Designing a minibinder against a UpxY family transcription antiterminator

The target was a UpxY family transcription antiterminator from Acidobacteriota, possibly just one domain of the protein.

Target sequence: MRNRSKTAERETGEQKDNSLPRWYAVHTRSRHEKLVARQFTEKQIEAFLPLRMEVHRWKDRYKKVEMPLFTGYVFAQFARGSLRRQAVLKTTGVIRIVGFGLRDEPVPDEQIEALRRVVESDTLLHKHRYLRVGQRVKVISGALAGVEGILKRIKGNARLVIAVEPIRQAVAVELSGYEVVPIK

Its site combined strand residues such as Y73, F75 and R96, loop residues such as L69, F70 and F100, and a helical face bearing Q111, A114, L115 and V118. The 64-residue binder met this surface with two helices and their connecting loop.

Starting binder: QEYDDDDDDEARDRILFLFLRVLQEVIKQGIFTPSMFFFLVELYRSGNYKKLERIYEALRRRSQ

Predicted complex (target, then binder):
């Protein structure tokens, strides 16, 4: 693990903002996001772990799982000059506080609030049985069977935007000729 | 000198913060939709920094 010295972050002599609580992204070990968030709460450190309900297919049934929206990250609010910073770093599953160069990088409050609002709305969307624009779908019939894409509305018509693998090609096709199912 | 594999971690960190900036701009400009969110999440998860960056730059020009 690369460890940048935190003492170098104070070379400027600017220490007044170290007393202000700010949000930070905390890099965690894989699959430790929920454990880390729970430990932060137990230590009375304000934490936010954005989760998304995902559908995981099992051969015998459908299973709903809450998965981290950002794998390997938990957000925490603390003042850099407080004992809470060290408590974050000492938490099992924490790798480091995200920063660039020699500085922890705060997440503006507005971005955290935007995430909260979106996560709350996403939870409600999973209860809807109709296809939604922006939903990831899989084609189950025709020449494009097996292809995955995102449902979009273009000029009032539902269209399937197909992300063709990691090469990032995107193609829009008319949905009316295909059967699709949601896959997330 | 030679660092461990933290270079990959820094790239992931930069995509995360870029995504957050894009999301904030989409909401600030009043053009947020669930479809936009899912599209942005897919760009984040696929590591498509260049497209996220182009979207961010376009959004910033609209707000100027």
């Amino acid at each position: 693990m690369r460890n940048r010295s935190k003492t170098a972050e104070r070379e400027t002599g600017e220490q007044k903002d170290n007393s202000l609580p700010r949000w930070y992204a905390v890099h965690t070990r894989s699959r430790h996001e929920k454990l880390v968030a729970r430990q932060f709460t137990e230590k009375q450190i304000e934490a936010f772990l954005p989760l998304r309900m995902e559908v995981h297919r099992w051969k015998d049934r459908y299973k709903k799982v809450e998965m981290p929206l950002f794998t390997g990250y938990v957000f925490a609010q603390f003042a850099r000059g407080s004992l809470r910073r060290q408590a974050v770093l000492k938490t099992t599953g924490v790798i480091r506080i995200v920063g660039f160069g020699l500085r922890d990088e705060p997440v503006p409050d507005e971005q955290i609030e935007a995430l909260r609002r979106v996560v709350e709305s996403d939870t409600l969307l999973h209860k809807h049985r109709y296809l939604r624009v922006g939903q990831r779908v899989k084609v189950i019939s025709g020449a494009l069977a097996g292809v995955e894409g995102i449902l979009k509305r273009i000029k009032g018509n539902a269209r399937l935007v197909i992300a063709v693998e990691p090469i990032r090609q995107a193609v829009a096709v008319e949905l009316s000729g295909y059967e699709v199912v949601p896959i997330k | 000198q030679e660092y461990d594999d933290d270079d990959d971690d820094e790239a992931r960190d930069r995509i995360l913060f870029l995504f957050l900036r894009v999301l904030q701009e989409v909401i600030k400009q009043g053009i947020f939709t669930p479809s936009m969110f899912f599209f942005l999440v897919e760009l984040y998860r696929s590591g498509n920094y260049k497209k996220l960056e182009r979207i961010y730059e376009a959004l910033r020009r609209r707000s100027q």

All structures and binding effects described here were computed from models, and none was measured. Each trial made a substitution in the current lead, initially the starting binder, and was compared with it.

The first trial, F17->M, was predicted to leave binding about the same. In the binder's first helix, F17 had rested against target A25, V98, F100, E105 and V107. Methionine kept only E105 and V107, while binder F38 gained contact with target R129. A flexible nonpolar chain apparently sufficed, but the lead was unchanged.

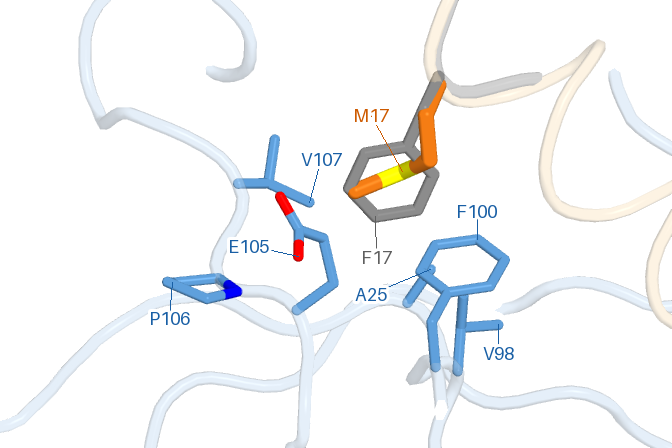
F17->M near target A25, V98, F100, E105 and V107, with the old side chain gray, the new one orange and target residues blue. These views use one predicted model apiece and draw its polar contacts as dashes; the discussion ignores those that don't recur across predictions.

L23->P was predicted to bind worse. This first-helix leucine had touched target L115, and proline reached both A114 and L115. However, the binder shifted, and its Q24 lost a hydrogen bond to target Q111. Proline lacks the backbone NH that a helix needs, so distortion was a plausible cause.

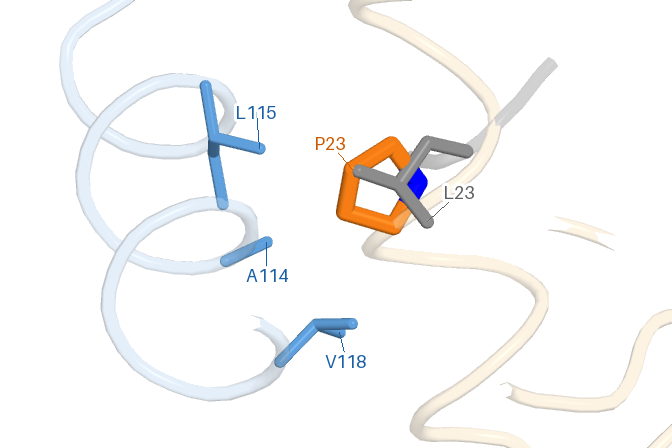
L23->P with target A114, L115 and V118.

D13->W was computed to be unfavorable. From the first helix, aspartate had formed a salt bridge with target R96 and hydrogen bonds with Y73. Tryptophan lay against R96 and kept some hydrogen bonding to Y73, but lost the salt bridge and a backbone hydrogen bond as the binder moved. Added bulk seemed a poor exchange for those polar interactions.

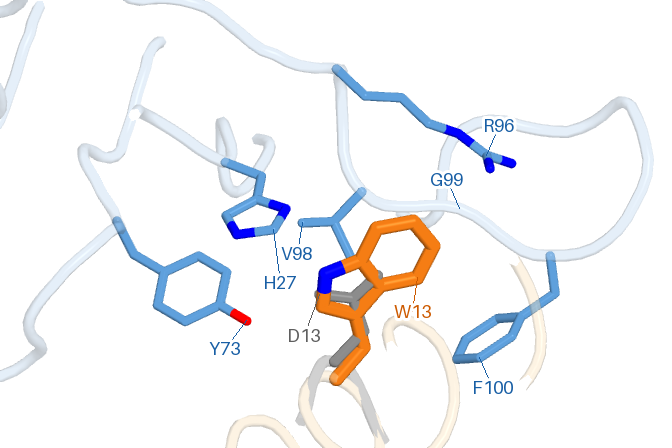
D13->W among target Y73, R96, V98 and F100.

L16->A brought a large predicted loss. Alanine still touched target F70 and Y73, as the first-helix leucine had, so the contact partners alone did not explain the drop. Most likely, a methyl group left too much empty space between these aromatic rings.

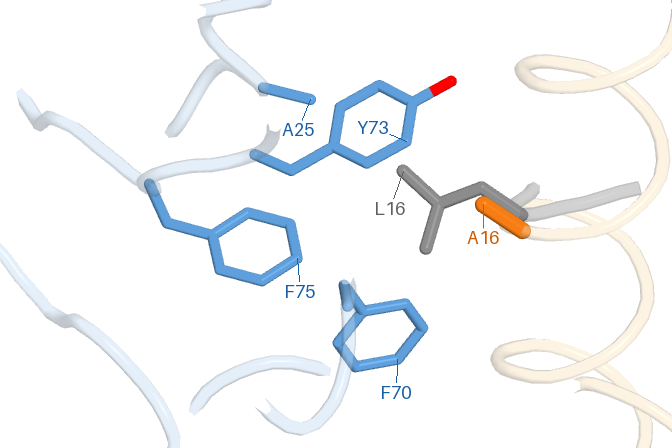
L16->A with target A25, F70, Y73 and F75.

E10->Q made little predicted difference. Glutamate, early in the first helix, had leaned on target F100, whereas glutamine only grazed R96. Neither the charge nor the F100 contact appeared essential, and the lead kept E10.

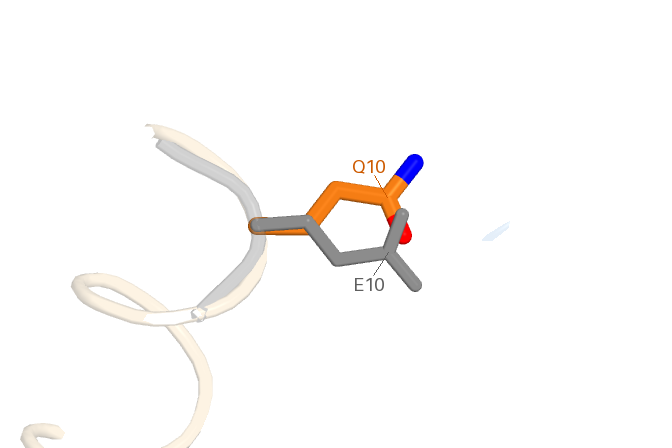
E10->Q with the old binder laid onto the new pose and no target residue near enough to draw.

F37->T was computed to be roughly neutral. The second-helix ring had contacted target L69 and V118, and the smaller threonine retained only V118. The binder shifted, and its R45 gained a hydrogen bond to the backbone of target P68, perhaps offsetting the lost packing. The substitution was not kept.

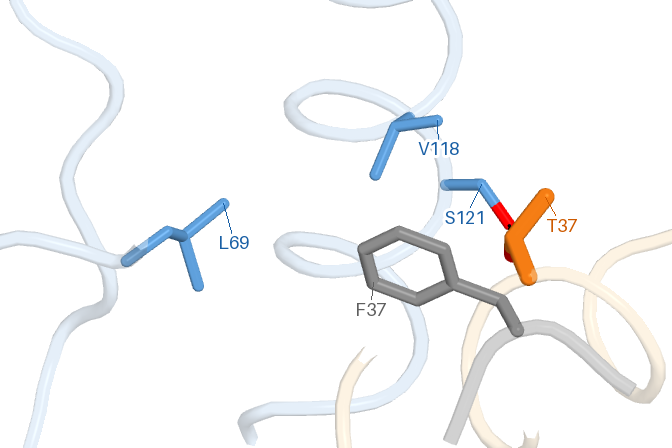
F37->T near target L69, V118 and S121.

F32->Y was predicted to bind better and became the current lead. In the loop between the binder's helices, both rings lay against target V118. Tyrosine adds a hydroxyl that could suit a partly exposed position, but no new hydrogen bond to the target appeared, and the contacts left the gain unexplained.

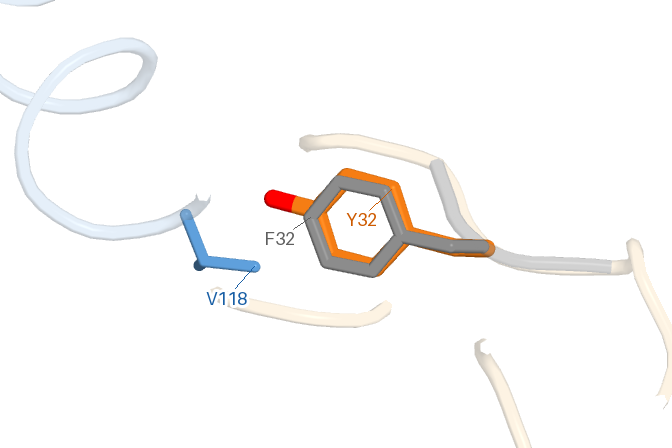
F32->Y beside target V118.

R21->L, made on the Y32 lead, left predicted binding essentially unchanged and was set aside. Both side chains merely brushed target Q111 from the first helix, suggesting that this position was too peripheral for its charge to matter much.

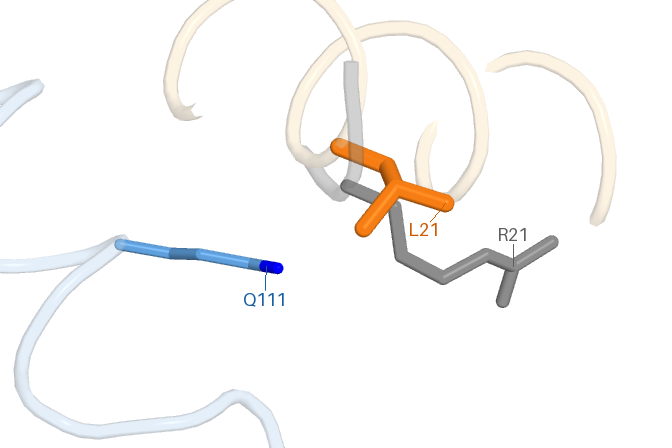
R21->L beside target Q111.

R12->L gave no clear predicted gain or loss. The first-helix arginine had hydrogen-bonded to target H27 and made both a backbone hydrogen bond and packing contact with Y73. Leucine hardly reached Y73, so these interactions seemed dispensable, although R12 stayed in the lead.

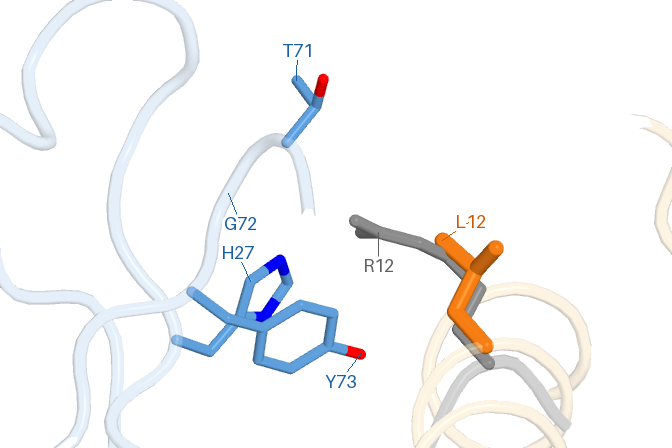
R12->L with target H27, T71, G72 and Y73.

R12->M was about as likely to bind as the lead, by the model. Methionine preserved the packing and backbone hydrogen bond with target Y73 but gave up H27, and binder D13 stopped packing against Y73. Together with leucine, it suggested a tolerant position, and it too was dropped.

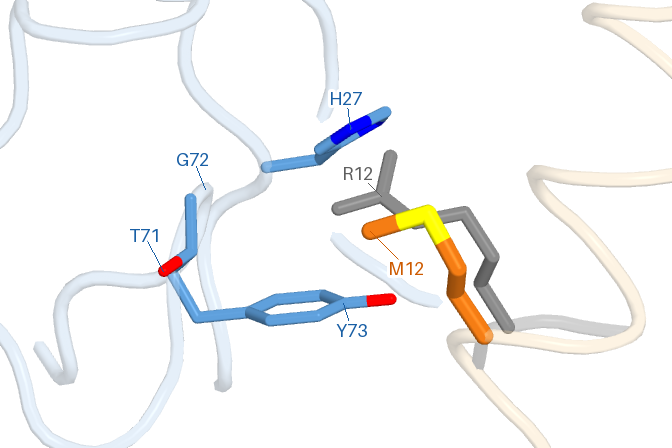
R12->M with target H27, T71, G72 and Y73.

F38->D was predicted to stabilize the complex and joined Y32 in the current lead. In the second helix, phenylalanine had only skimmed target R52 and D122. Aspartate formed a salt bridge with R52, and binder L23 gained contact with target V118. Trading an underused ring for a complementary charge probably outweighed repulsion from the nearby D122.

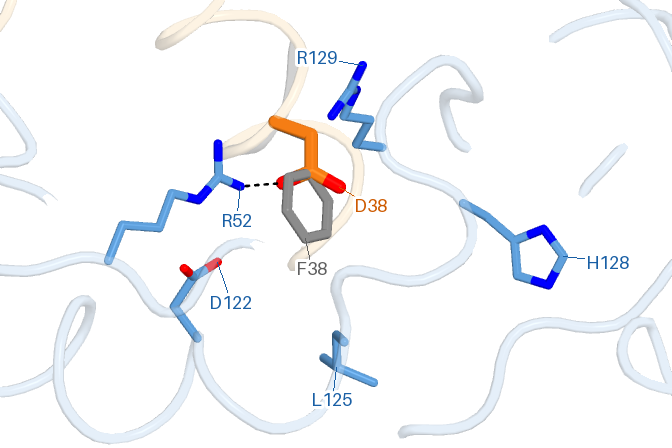
F38->D near target R52, D122, L125 and R129, with the old binder laid onto the new pose.

L23->I, tested on the lead carrying F32->Y + F38->D, was computed to be about neutral and was not adopted. Leucine had contacted target L115 and V118, while isoleucine met A114 instead. This tolerance of a different nonpolar shape supported the idea that proline's problem lay in the backbone.

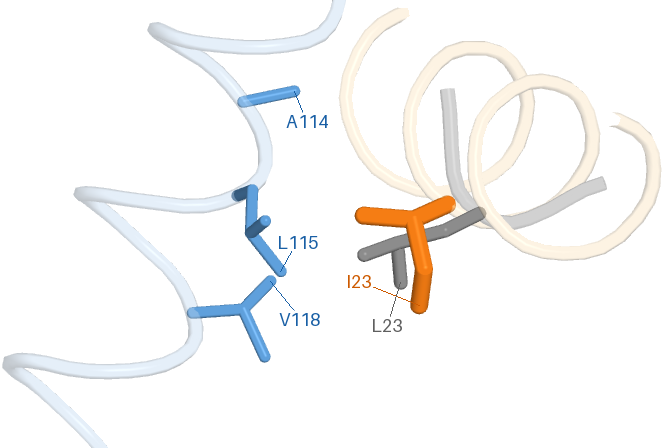
L23->I with target A114, L115 and V118.

L16->F was less likely to bind, by the model. In this lead, leucine sat among target F70, Y73 and F75. Phenylalanine kept them all and reached A25, but binder F17 lost target A25 and binder L20 lost target V107. The larger ring seemed to crowd its neighbors away from their partners.

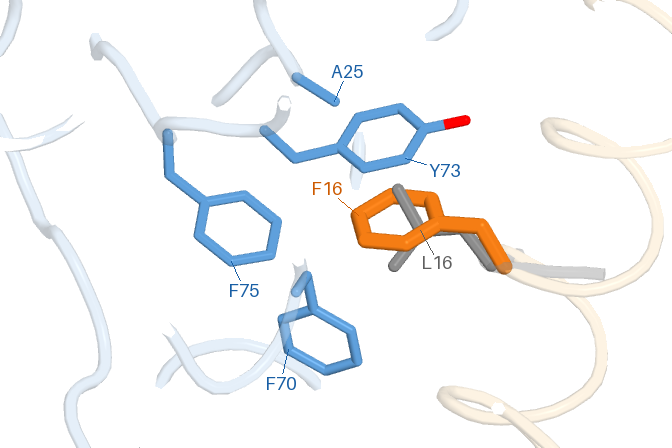
L16->F among target A25, F70, Y73 and F75.

D9->E had little computed effect. Aspartate, early in the first helix, had been in marginal contact with target H27, Y73 and R96. The longer glutamate touched H27 and formed a salt bridge with R96, yet did not displace the lead. Because binder D13 already paired with R96, another acid may have added little.

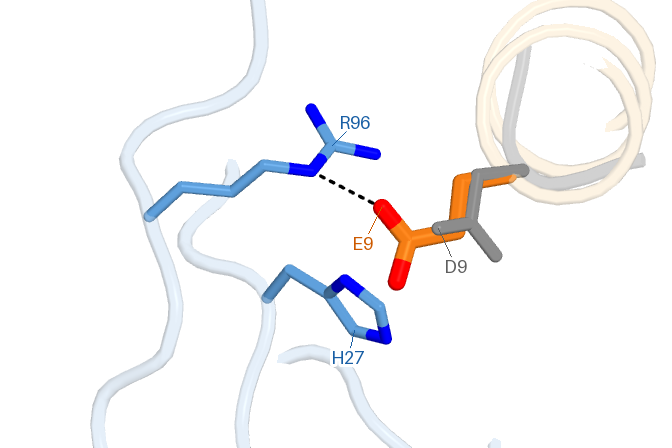
D9->E with target H27 and R96.

L16->W was predicted to destabilize the complex greatly. Tryptophan reached target A25 and V107 but lost F70. Binder F17 and L20 lost the same contacts as with phenylalanine, and binder D13 lost its backbone hydrogen bond to target Y73. With alanine apparently too small and both aromatics too large, the pocket seemed closely matched to leucine.

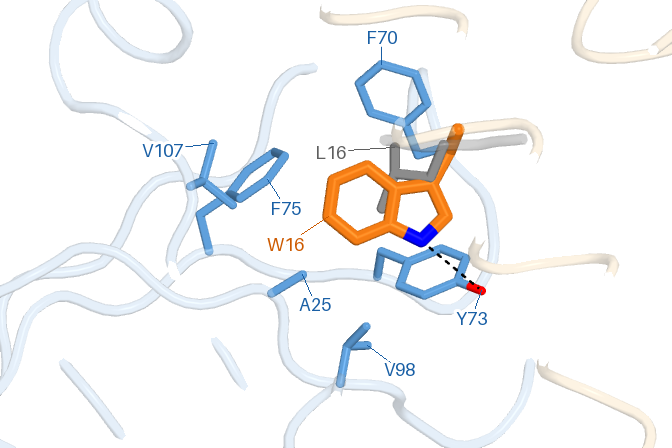
L16->W among target A25, F70, Y73, F75 and V107.

R21->K was predicted to bind about as well as the lead, which kept its arginine. Lysine retained the positive charge and the glancing contact with target Q111. As with leucine, the result fitted a position at the rim of the interface.

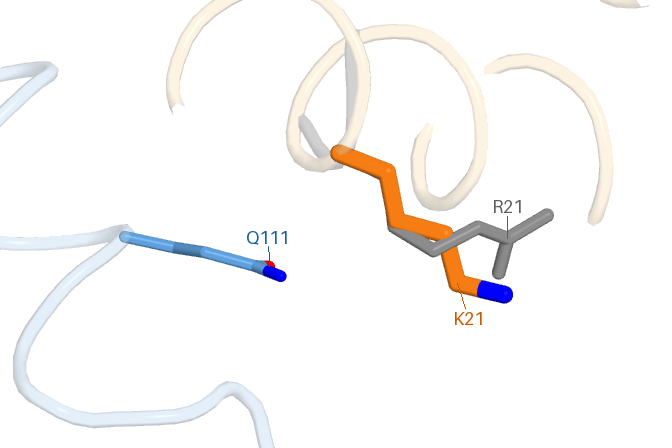
R21->K beside target Q111.

Q24->A was computed to be neither clearly favorable nor unfavorable, so glutamine stayed. Alanine still touched target Q111 from the first helix but could not hydrogen-bond to it. That bond probably contributed little, as is common where water can take its place.

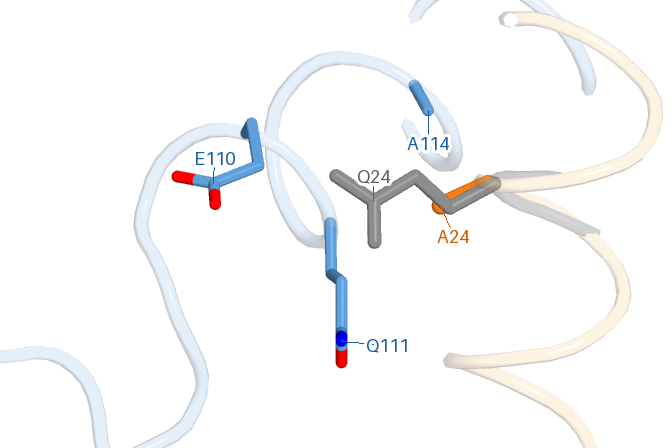
Q24->A with target E110, Q111 and A114.

I27->V left predicted binding much as it was and was not retained. Late in the first helix, isoleucine had contacted target A114 and V118. The shorter valine kept only A114, while binder Q24 gained contact with target E110. A modest reduction in size seemed acceptable here.

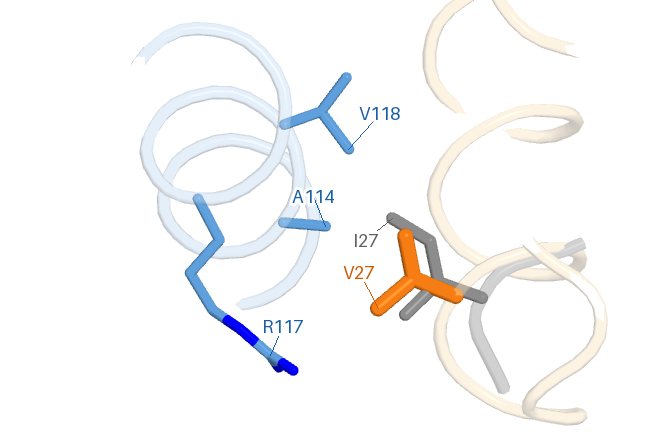
I27->V with target A114, R117 and V118.

The best design overall carried F32->Y + F38->D. It was predicted to bind far better than the starting binder, and its interface was modelled with confidence.

Final binder: QEYDDDDDDEARDRILFLFLRVLQEVIKQGIYTPSMFDFLVELYRSGNYKKLERIYEALRRRSQ

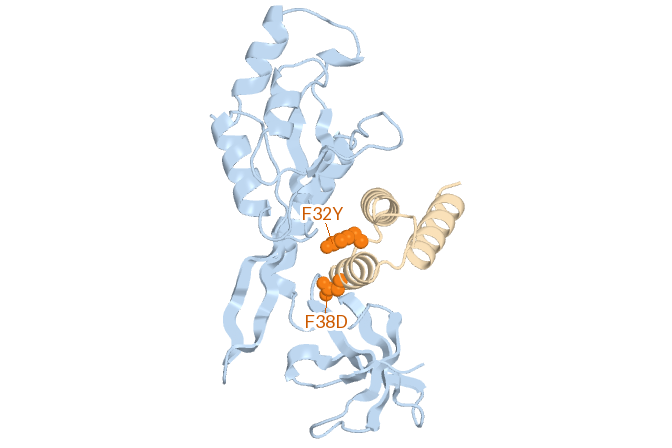
The final complex, with the target pale blue, the binder pale orange and the side chains changed by F32->Y + F38->D as orange spheres.

The predictions favored a closely fitted nonpolar center with complementary charges beside it. Binder position 16 was the most demanding of those tested, preferring leucine against target F70, Y73 and F75. Around it, binder F17, L20, L23, I27 and F37 covered a broad nonpolar surface, with some latitude at 17, 23, 27 and 37. Binder F19, L20, P34, V41 and Y44 also made nonpolar contacts, but their requirements went untested.

Beside that center, the models favored aspartate at binder position 13 facing target R96 and Y73, aspartate at 38 facing target R52, and tyrosine at 32 against target V118. Binder positions 9, 10, 12, 21 and 24 accepted the substitutions tried with little predicted effect. The changes to avoid, by these predictions, were shrinking or enlarging L16, replacing D13 with a bulky uncharged ring, and putting proline into the helix at position 23.